# Design review: a nanobody against a tegument protein

The site on this tegument protein posed a problem of mixed chemistry. Aromatic rings and methionines shared the surface with acidic side chains and exposed backbone, so a binder had to cover greasy patches without stranding polar groups away from water.

Target sequence: MTEIEKLDAMLTELHVNHDLHRRFPEMDKDFSDKDWGWQVTVNDKNFGGNWDAICGYGSYGFKQGLLEVMGNIRDDNGVEGWLTAEQVVEIARKAGQQT

Starting nanobody (VHH): QVQLQESGGGLVQAGGSLRLSCAASGNIFSINTMGWYRQAPGKERELVASIFATGATIYADSVKGRFTISRDNAKNTVYLQMNSLKPEDTAVYYCAAQERKPGSYQIPTVETVDYWGQGTQVTVSS

Here is the predicted structure of the unmutated complex.
């Protein structure tokens, strides 16, 4: 399983409100040769609020199959990359406990 | 807000080279992608090249192998090295920047650009 698939499965098991999708399946044909990859979007106040995780061309950690996250699970709302699915869930769980 | 300042445009003979620069200032922490677009008279603005914060690049097919985009993160500056210039490269070149926002992915297109520079003219004579 890829890390983004592991994340989807873990969030499903935890009953977190989320969605897994291709980022832009109707991509501009000029750039259709890039693997833009997958995104998980989360909107769950009990699990870090609004955030996302990505793995695709140009994301932090893409070459290693690792995840980049952004949104309310970060204190500074910045971007963090090179994360496993387990690390992402741990970050989000801690963020949800503080709210 | 983010301000973008282009420089390096001008007149050059076909086969020549130019290097464009774009310095970003202001609230730049959310900027994920910077790049160059161009617009020739009577044509729509089009992507030339884009570079992600990770260093990943994309190029329009018409400039692959001739143009190189690079980024100096310490200076918050993006460069476009344009080699083997052709008369059809004549256009106004615009620096562009896009923010990374939660829950959205922003492929570099004209519609997704958050900030534009004022543009710099590149003219390639035959």
């Amino acid at each position: 399983m890829t890390e983004i698939e592991k994340l989807d499965a873990m969030l499903t098991e935890l009953h977190v409100n989320h969605d897994l999708h291709r980022r832009f399946p109707e991509m501009d044909k000029d750039f259709s040769d890039k693997d833009w990859g997958w995104q998980v979007t989360v909107n769950d106040k009990n699990f870090g609020g609004n955030w996302d995780a990505i793995c695709g061309y140009g994301s932090y950690g893409f070459k290693q199959g690792l995840l980049e996250v952004m949104g309310n699970i970060r204190d500074d709302n910045g971007v963090e990359g090179w994360l496993t699915a387990e690390q992402v869930v741990e970050i989000a769980r801690k963020a949800g406990q503080q709210t | 807000q983010v301000q973008l300042q282009e420089s390096g445009g001008g007149l050059v003979q076909a086969g020549g080279s130019l290097r464009l620069s774009c310095a970003a200032s202001g609230n730049i922490f959310s900027i994920n992608t910077m790049g160059w677009y161009r617009q020739a008279p009577g044509k729509e603005r089009e992507l030339v090249a884009s570079i992600f914060a990770t260093g990943a690049t994309i190029y329009a097919d018409s400039v692959k192998g001739r143009f190189t985009i690079s980024r100096d993160n310490a200076k918050n500056t993006v460069y476009l090295q344009m080699n083997s210039l052709k008369p059809e490269d004549t256009a106004v070149y615009y620096c562009a920047a896009q923010e990374r926002k939660p829950g959205s992915y922003q492929i570099p297109t004209v519609e997704t650009v958050d900030y534009w520079g004022q543009g710099t003219q590149v003219t390639v004579s035959s």

Every structure and effect on binding described here came from computation, not experiment. Numbering runs sequentially along each chain and follows no antibody scheme.

In the starting model, the binder's CDR2 loop lay against target F31, W36, Y57, G58 and Y60. Its CDR3 loop stretched from target D52, E68 and M70 to R23, F24 and M27. Each round made one mutation in the parent sequence, meaning the best design up to that point.

## CDR3 near the acidic patch

In round 1, S104R appeared neutral for predicted binding and was not kept. The binder's serine only grazed target Q39, and the much longer arginine did the same. Binder I107 picked up a contact with target E26, but the new positive charge found no partner.

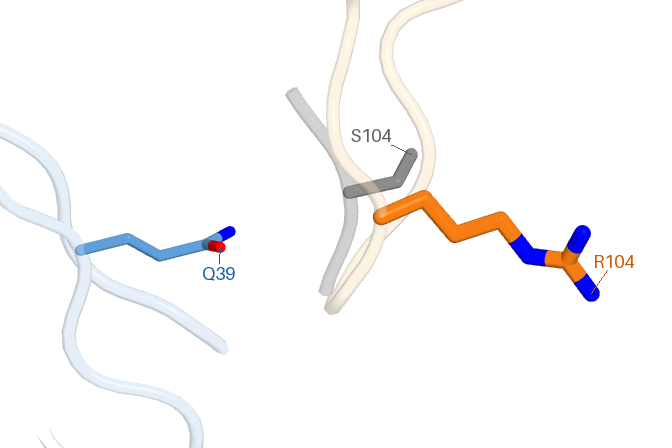
S104R beside target Q39, with the old side chain in gray, the new one in orange and the target in blue. Throughout, dashed lines are the polar contacts of just the one model drawn; the description keeps to bonds found in a majority of the models.

With R100N in round 2, predicted binding suffered. The binder's arginine had formed salt bridges with target D52 and E68 while resting against M70. The short, neutral asparagine retained only the M70 contact, which suggested that the charge pairing mattered. R100 stayed.

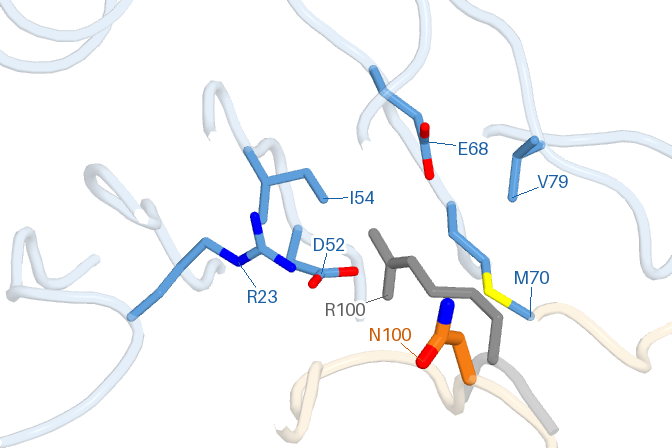
R100N with target D52, E68 and M70.

Carrying R100L in round 3, the binder was predicted to bind far worse than the parent sequence. Leucine lay against target M70 and reached V79, but it could not pair with the acids. Extra hydrophobic contact was apparently a poor trade for the salt bridges, and the mutation was dropped.

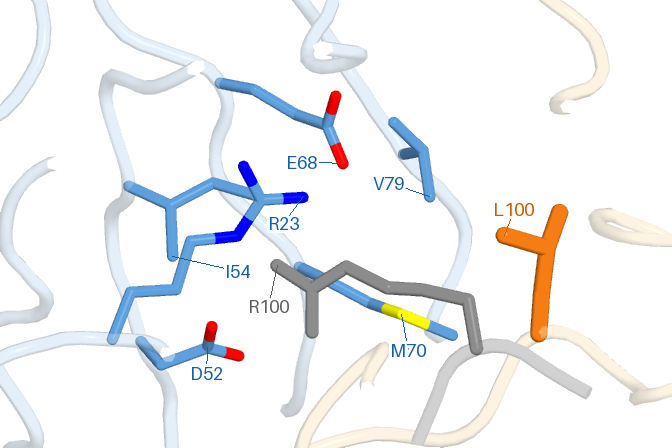
R100L with target D52, E68, M70 and V79.

Round 4 tried S104G, which seemed to make no difference to modelled binding. Glycine brushed target F24 as well as the Q39 that serine had grazed. The side chain here probably contributed little, since it could be enlarged or removed with much the same result. Serine remained.

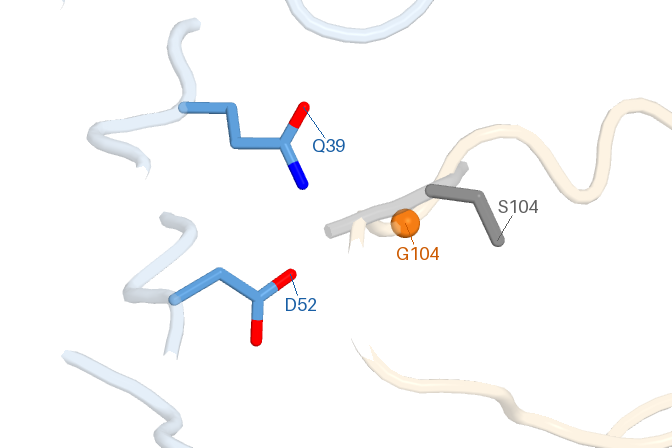
S104G near target Q39 and D52.

## The tryptophan patches facing CDR2 and CDR3

As for F52H in round 5, predicted binding fell sharply, and the mutation was discarded. The CDR2 phenylalanine had rested on target W36 and G58, where the lack of a glycine side chain can let a ring approach the backbone. Histidine is smaller and more polar and may have suited that surface poorly, but the complex could not be modelled reliably enough to tell.

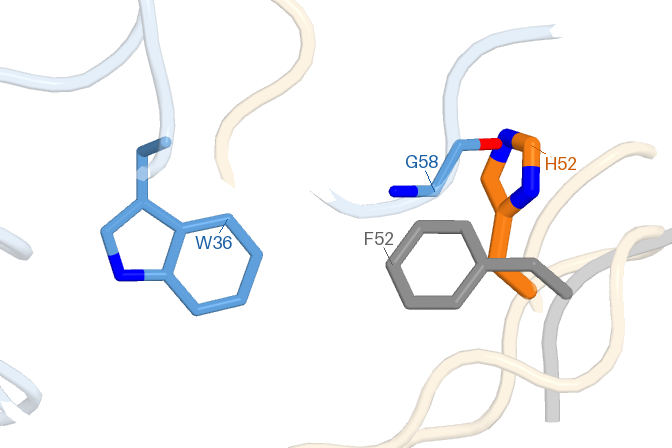
F52H with target W36 and G58.

With P102I in round 6, the binder was expected to bind better than the parent sequence. Proline in CDR3 had touched target M70 and G71, and isoleucine kept those contacts while extending to N50 and W51. The branched hydrocarbon probably covered this patch more fully, although freeing the backbone from proline's ring could also have helped. P102I was carried forward.

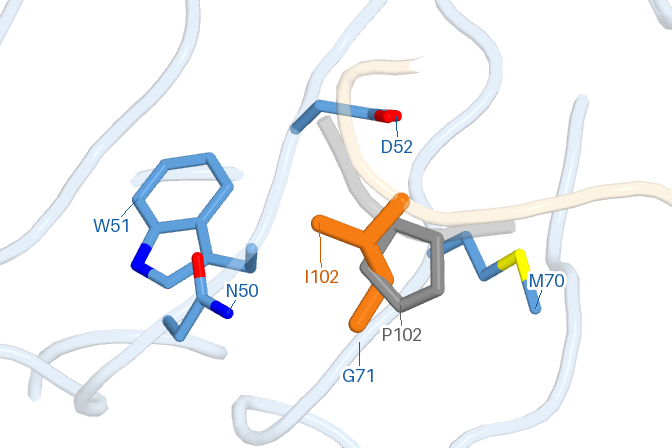
P102I among target N50, W51, M70 and G71.

F52P, in round 7, appeared to hurt predicted binding badly and was rejected. No dependable bound arrangement emerged, so the new contacts were unknown. Proline removed the aromatic ring that had covered target W36 and G58, and its constrained backbone may also have distorted CDR2.

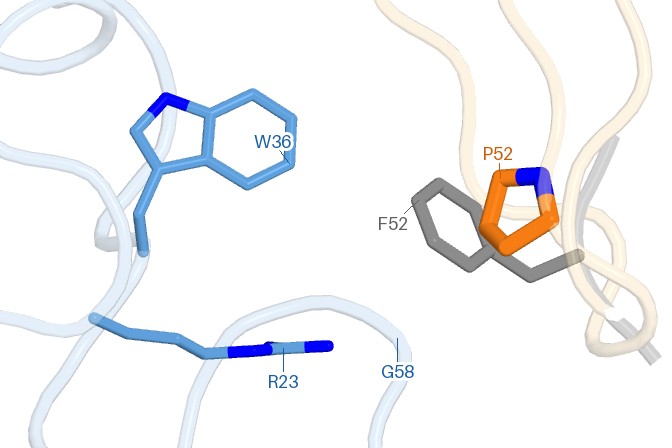
F52P with target R23, W36 and G58.

In the case of I102K, round 8, computed binding weakened. Lysine stayed against target G71 and made a hydrogen bond to N72, but it gave up isoleucine's packing with N50, W51 and M70. The polar contact seemed unable to replace that coverage, so I102 stayed.

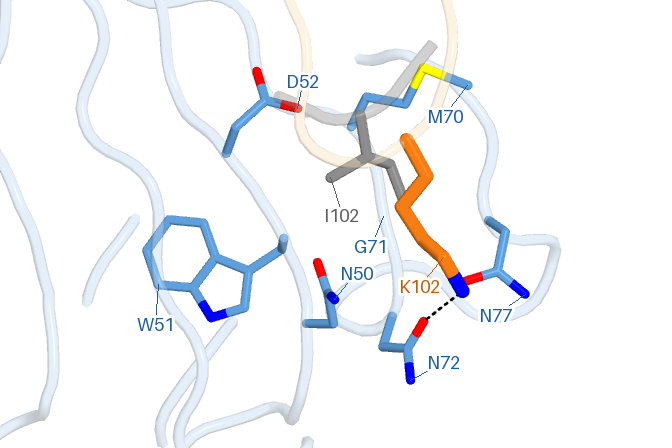
I102K with target N50, W51, M70, G71 and N72.

## CDR3 at the short helix and the acidic patch

Bearing I107P in round 9, the binder outperformed the parent sequence in predicted binding. Isoleucine had contacted target F24 and M27. Proline held both and added E26 on the target's short helix, while the neighbouring binder P108 settled against M27. Consecutive prolines may have stiffened the loop in a shape that fitted the helix. I107P joined P102I in the parent sequence.

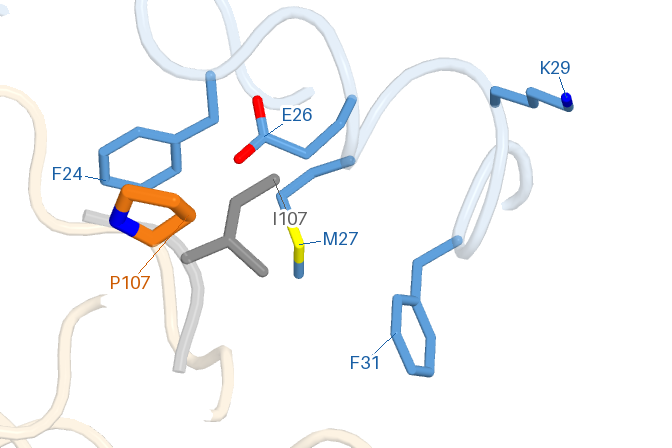
I107P against target F24, E26 and M27.

Round 10 repeated R100N on this new background, where it again appeared to hurt modelled binding and was dropped. Asparagine kept target M70 and lost the salt bridges to D52 and E68. Better packing elsewhere in CDR3 had evidently not made the arginine dispensable.

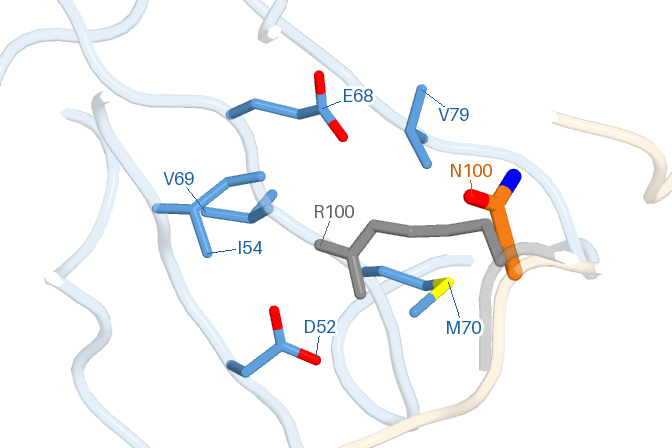
R100N among target D52, I54, E68 and M70.

## The aromatic surface under CDR2, and nearby CDR1

With I58F in round 11, predicted binding was essentially unaffected. The binder's isoleucine had contacted target F31, K34, W36 and Y57. Phenylalanine kept F31 and W36 and reached M27, but let go of K34 and Y57. The larger ring seemed to shift the packing without improving it, and I58 was retained.

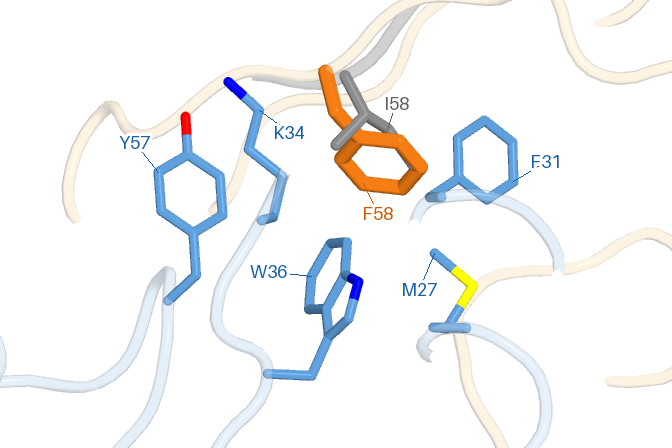
I58F with target M27, F31, K34, W36 and Y57.

Carrying A53Q in round 12, the binder was predicted to bind like the parent sequence. The CDR2 alanine had scarcely reached target Y60, whereas glutamine lay against it. The contacts did not explain why this brought no gain, and the mutation was not adopted.

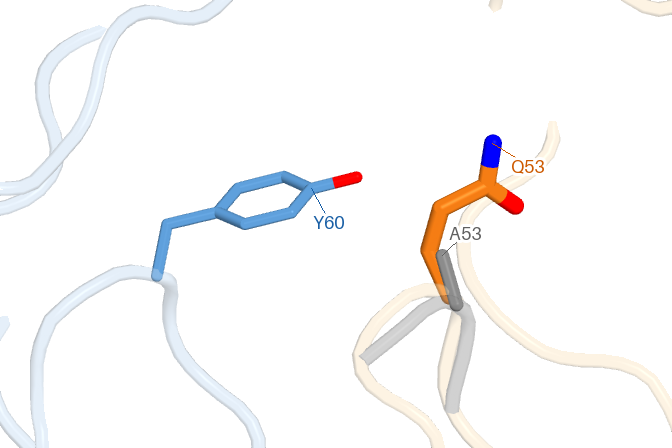
A53Q beside target Y60.

T57V, in round 13, also looked neutral for computed binding, so threonine stayed. This binder residue hydrogen-bonded to target Y57 through its backbone both before and after the change. A main-chain bond does not need threonine's hydroxyl, which probably explained why the similarly shaped valine was tolerated.

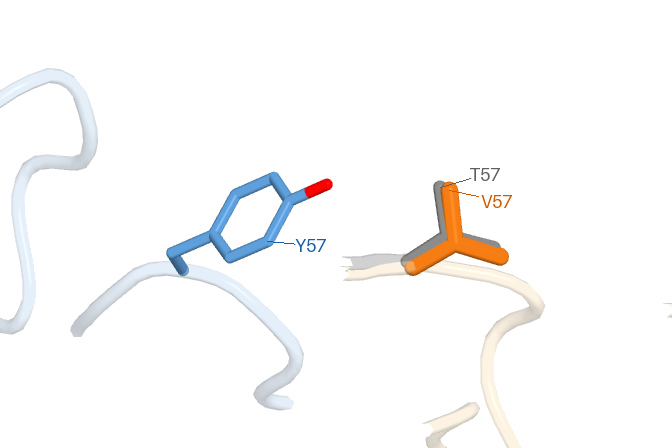
Binder T57V beside target Y57.

When it came to F52L in round 14, predicted binding declined. Leucine kept target G58 but lost W36, and binder I58 came away from target Y57. A new hydrogen bond from binder Y105 to the backbone of target E26 did not make up the difference. Together with histidine and proline, this result suggested that the position needed a large, flat, nonpolar side chain. F52 was retained.

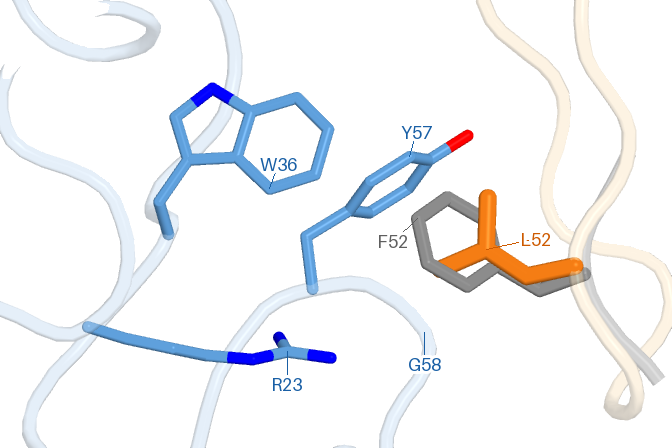
F52L with target W36, Y57 and G58.

With F29L in round 15, the binder about matched the parent sequence in modelled binding. Neither side chain at this CDR1 position made lasting contact with the target, so the interface presumably had little to gain or lose. The mutation was not kept.

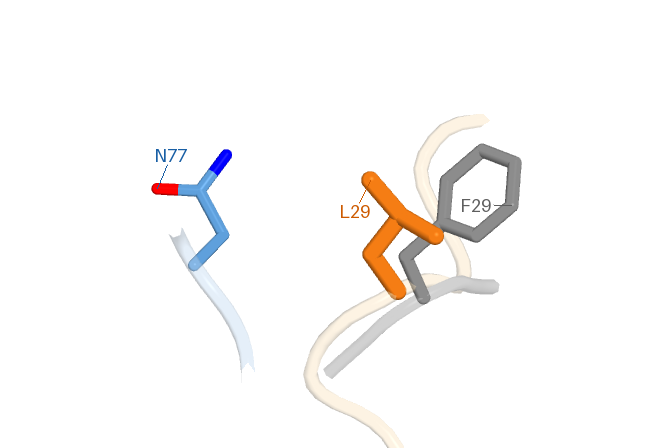
F29L with target N77.

## CDR3 along the target's backbone and charged groups

Round 16 introduced Y105Q, which appeared to help predicted binding. The binder's tyrosine, originally against target R23 and F24, rested on P25 in the parent sequence. Glutamine instead hydrogen-bonded to the backbone of target R22 and R23 and lay against F24. Next to it, binder S104 gained a backbone hydrogen bond to target Q39.

A flexible amide can both donate and accept hydrogen bonds, and it probably matched this stretch of main chain better than a bulky ring did. Y105Q was carried forward.

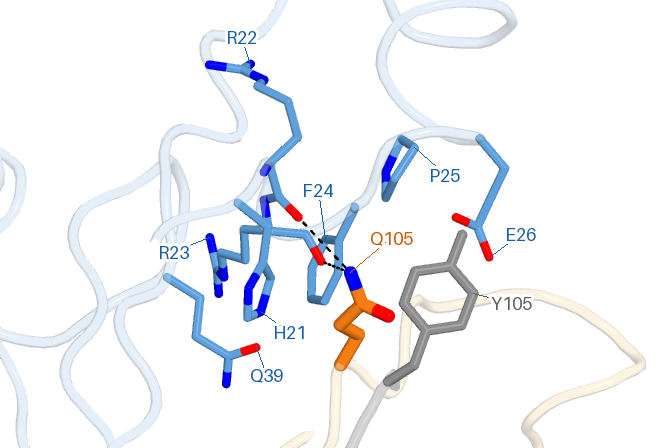
Y105Q with target R22, R23, F24, P25 and Q39.

As for R100K in round 17, predicted binding suffered greatly. Lysine preserved the positive charge, yet it lay against target M70 and V79 without bridging to D52 or E68. Binder I102 also lost target W51 and M70, and binder F52 lost a contact it had acquired with target F24.

Gains elsewhere did not compensate: binder K64 formed a salt bridge with target D33, while binder T54 and I102 reached target S59 and N77, respectively. Charge alone seemed insufficient, perhaps because arginine's broad guanidinium group could span the acids in a way that lysine's amine could not. R100 stayed.

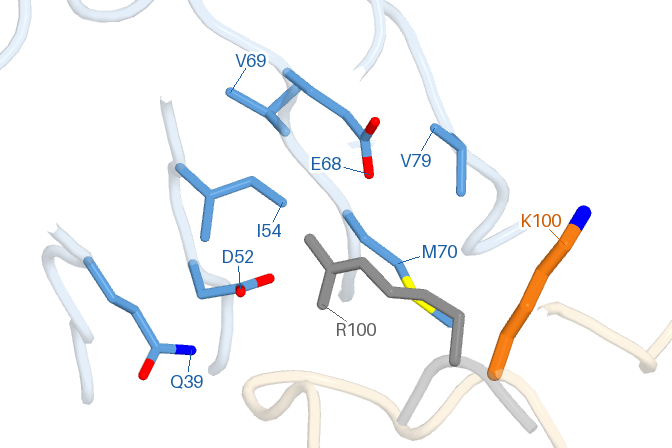
R100K with target D52, E68, M70 and V79.

Carrying Q105F in round 18, the binder was expected to bind worse than the parent sequence. Phenylalanine leaned on target H21 and R23 but could not make glutamine's hydrogen bonds to the target backbone. The bond from binder S104 to target Q39 disappeared too, as did the contact of binder P108 with target F24. Both aromatic residues had thus trailed glutamine, consistent with a preference for its amide, and Q105 was kept.

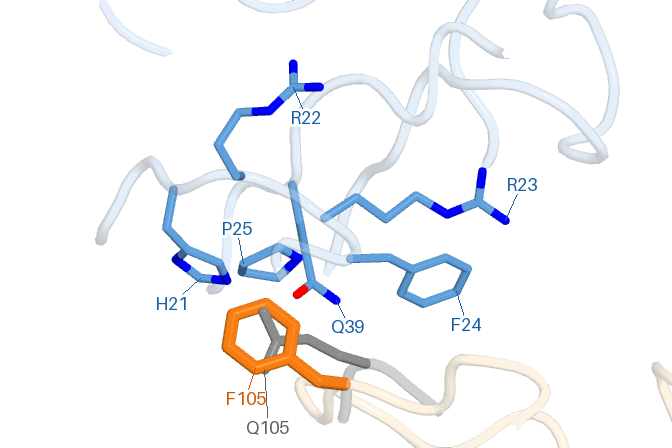
Q105F with target H21, R22, R23, F24 and Q39.

R100Y, in round 19, appeared very damaging to modelled binding and was rejected. Tyrosine covered target M70 and V79 and gave up the salt bridges. Binder F52, I58 and I102 also lost their respective contacts with target F24, K34 and W51, suggesting that arginine helped seat both loops. Every replacement that reached V79 took a larger penalty than asparagine, although the contacts did not establish why.

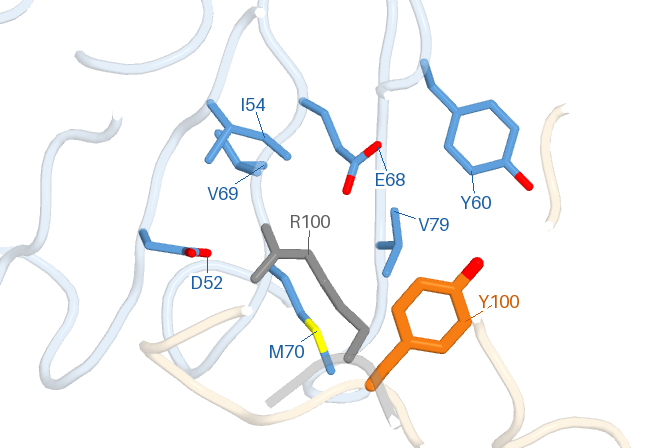
R100Y with target D52, E68, M70 and V79.

## The interface as a whole

The best design was P102I/I107P/Y105Q. It was predicted to bind far better than the starting nanobody, and its interface was modelled with confidence.

Final sequence: QVQLQESGGGLVQAGGSLRLSCAASGNIFSINTMGWYRQAPGKERELVASIFATGATIYADSVKGRFTISRDNAKNTVYLQMNSLKPEDTAVYYCAAQERKIGSQQPPTVETVDYWGQGTQVTVSS

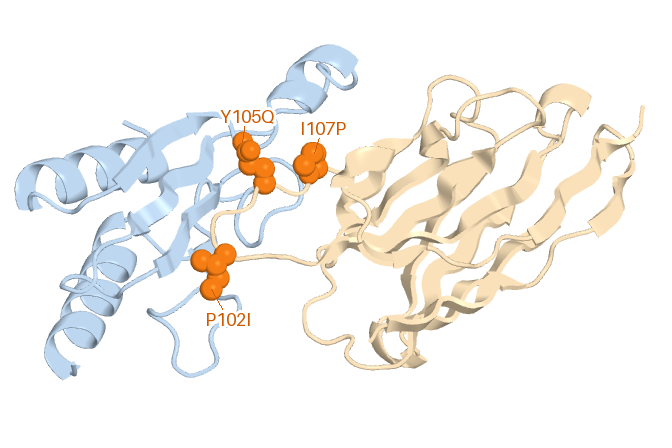
The final complex, with the target in pale blue, the binder in pale orange and the P102I/I107P/Y105Q side chains as orange spheres.

The predictions favored a binder anchored by arginine at 100, paired with target D52 and E68, and by phenylalanine at 52, lying against target F24, W36 and G58. Around these anchors they preferred a branched hydrophobic residue at 102 for target W51 and M70, glutamine at 105 for the backbone of target R22 and R23, and proline at 107 against the short helix.

Binder position 58 accepted either isoleucine or phenylalanine over target F31 and W36. Positions 29, 53, 57 and 104 tolerated the substitutions tried, without benefit. Binder L47, T54, A56, G103 and P108 also contacted the target but were never varied, so their preferences remained unknown.

The predictions argued against replacing binder R100, even with lysine, and against a smaller or more polar residue at 52, lysine at 102, or an aromatic ring at 105. Overall, they favored added hydrophobic contact only where it left the target's acids and exposed backbone with suitable polar partners.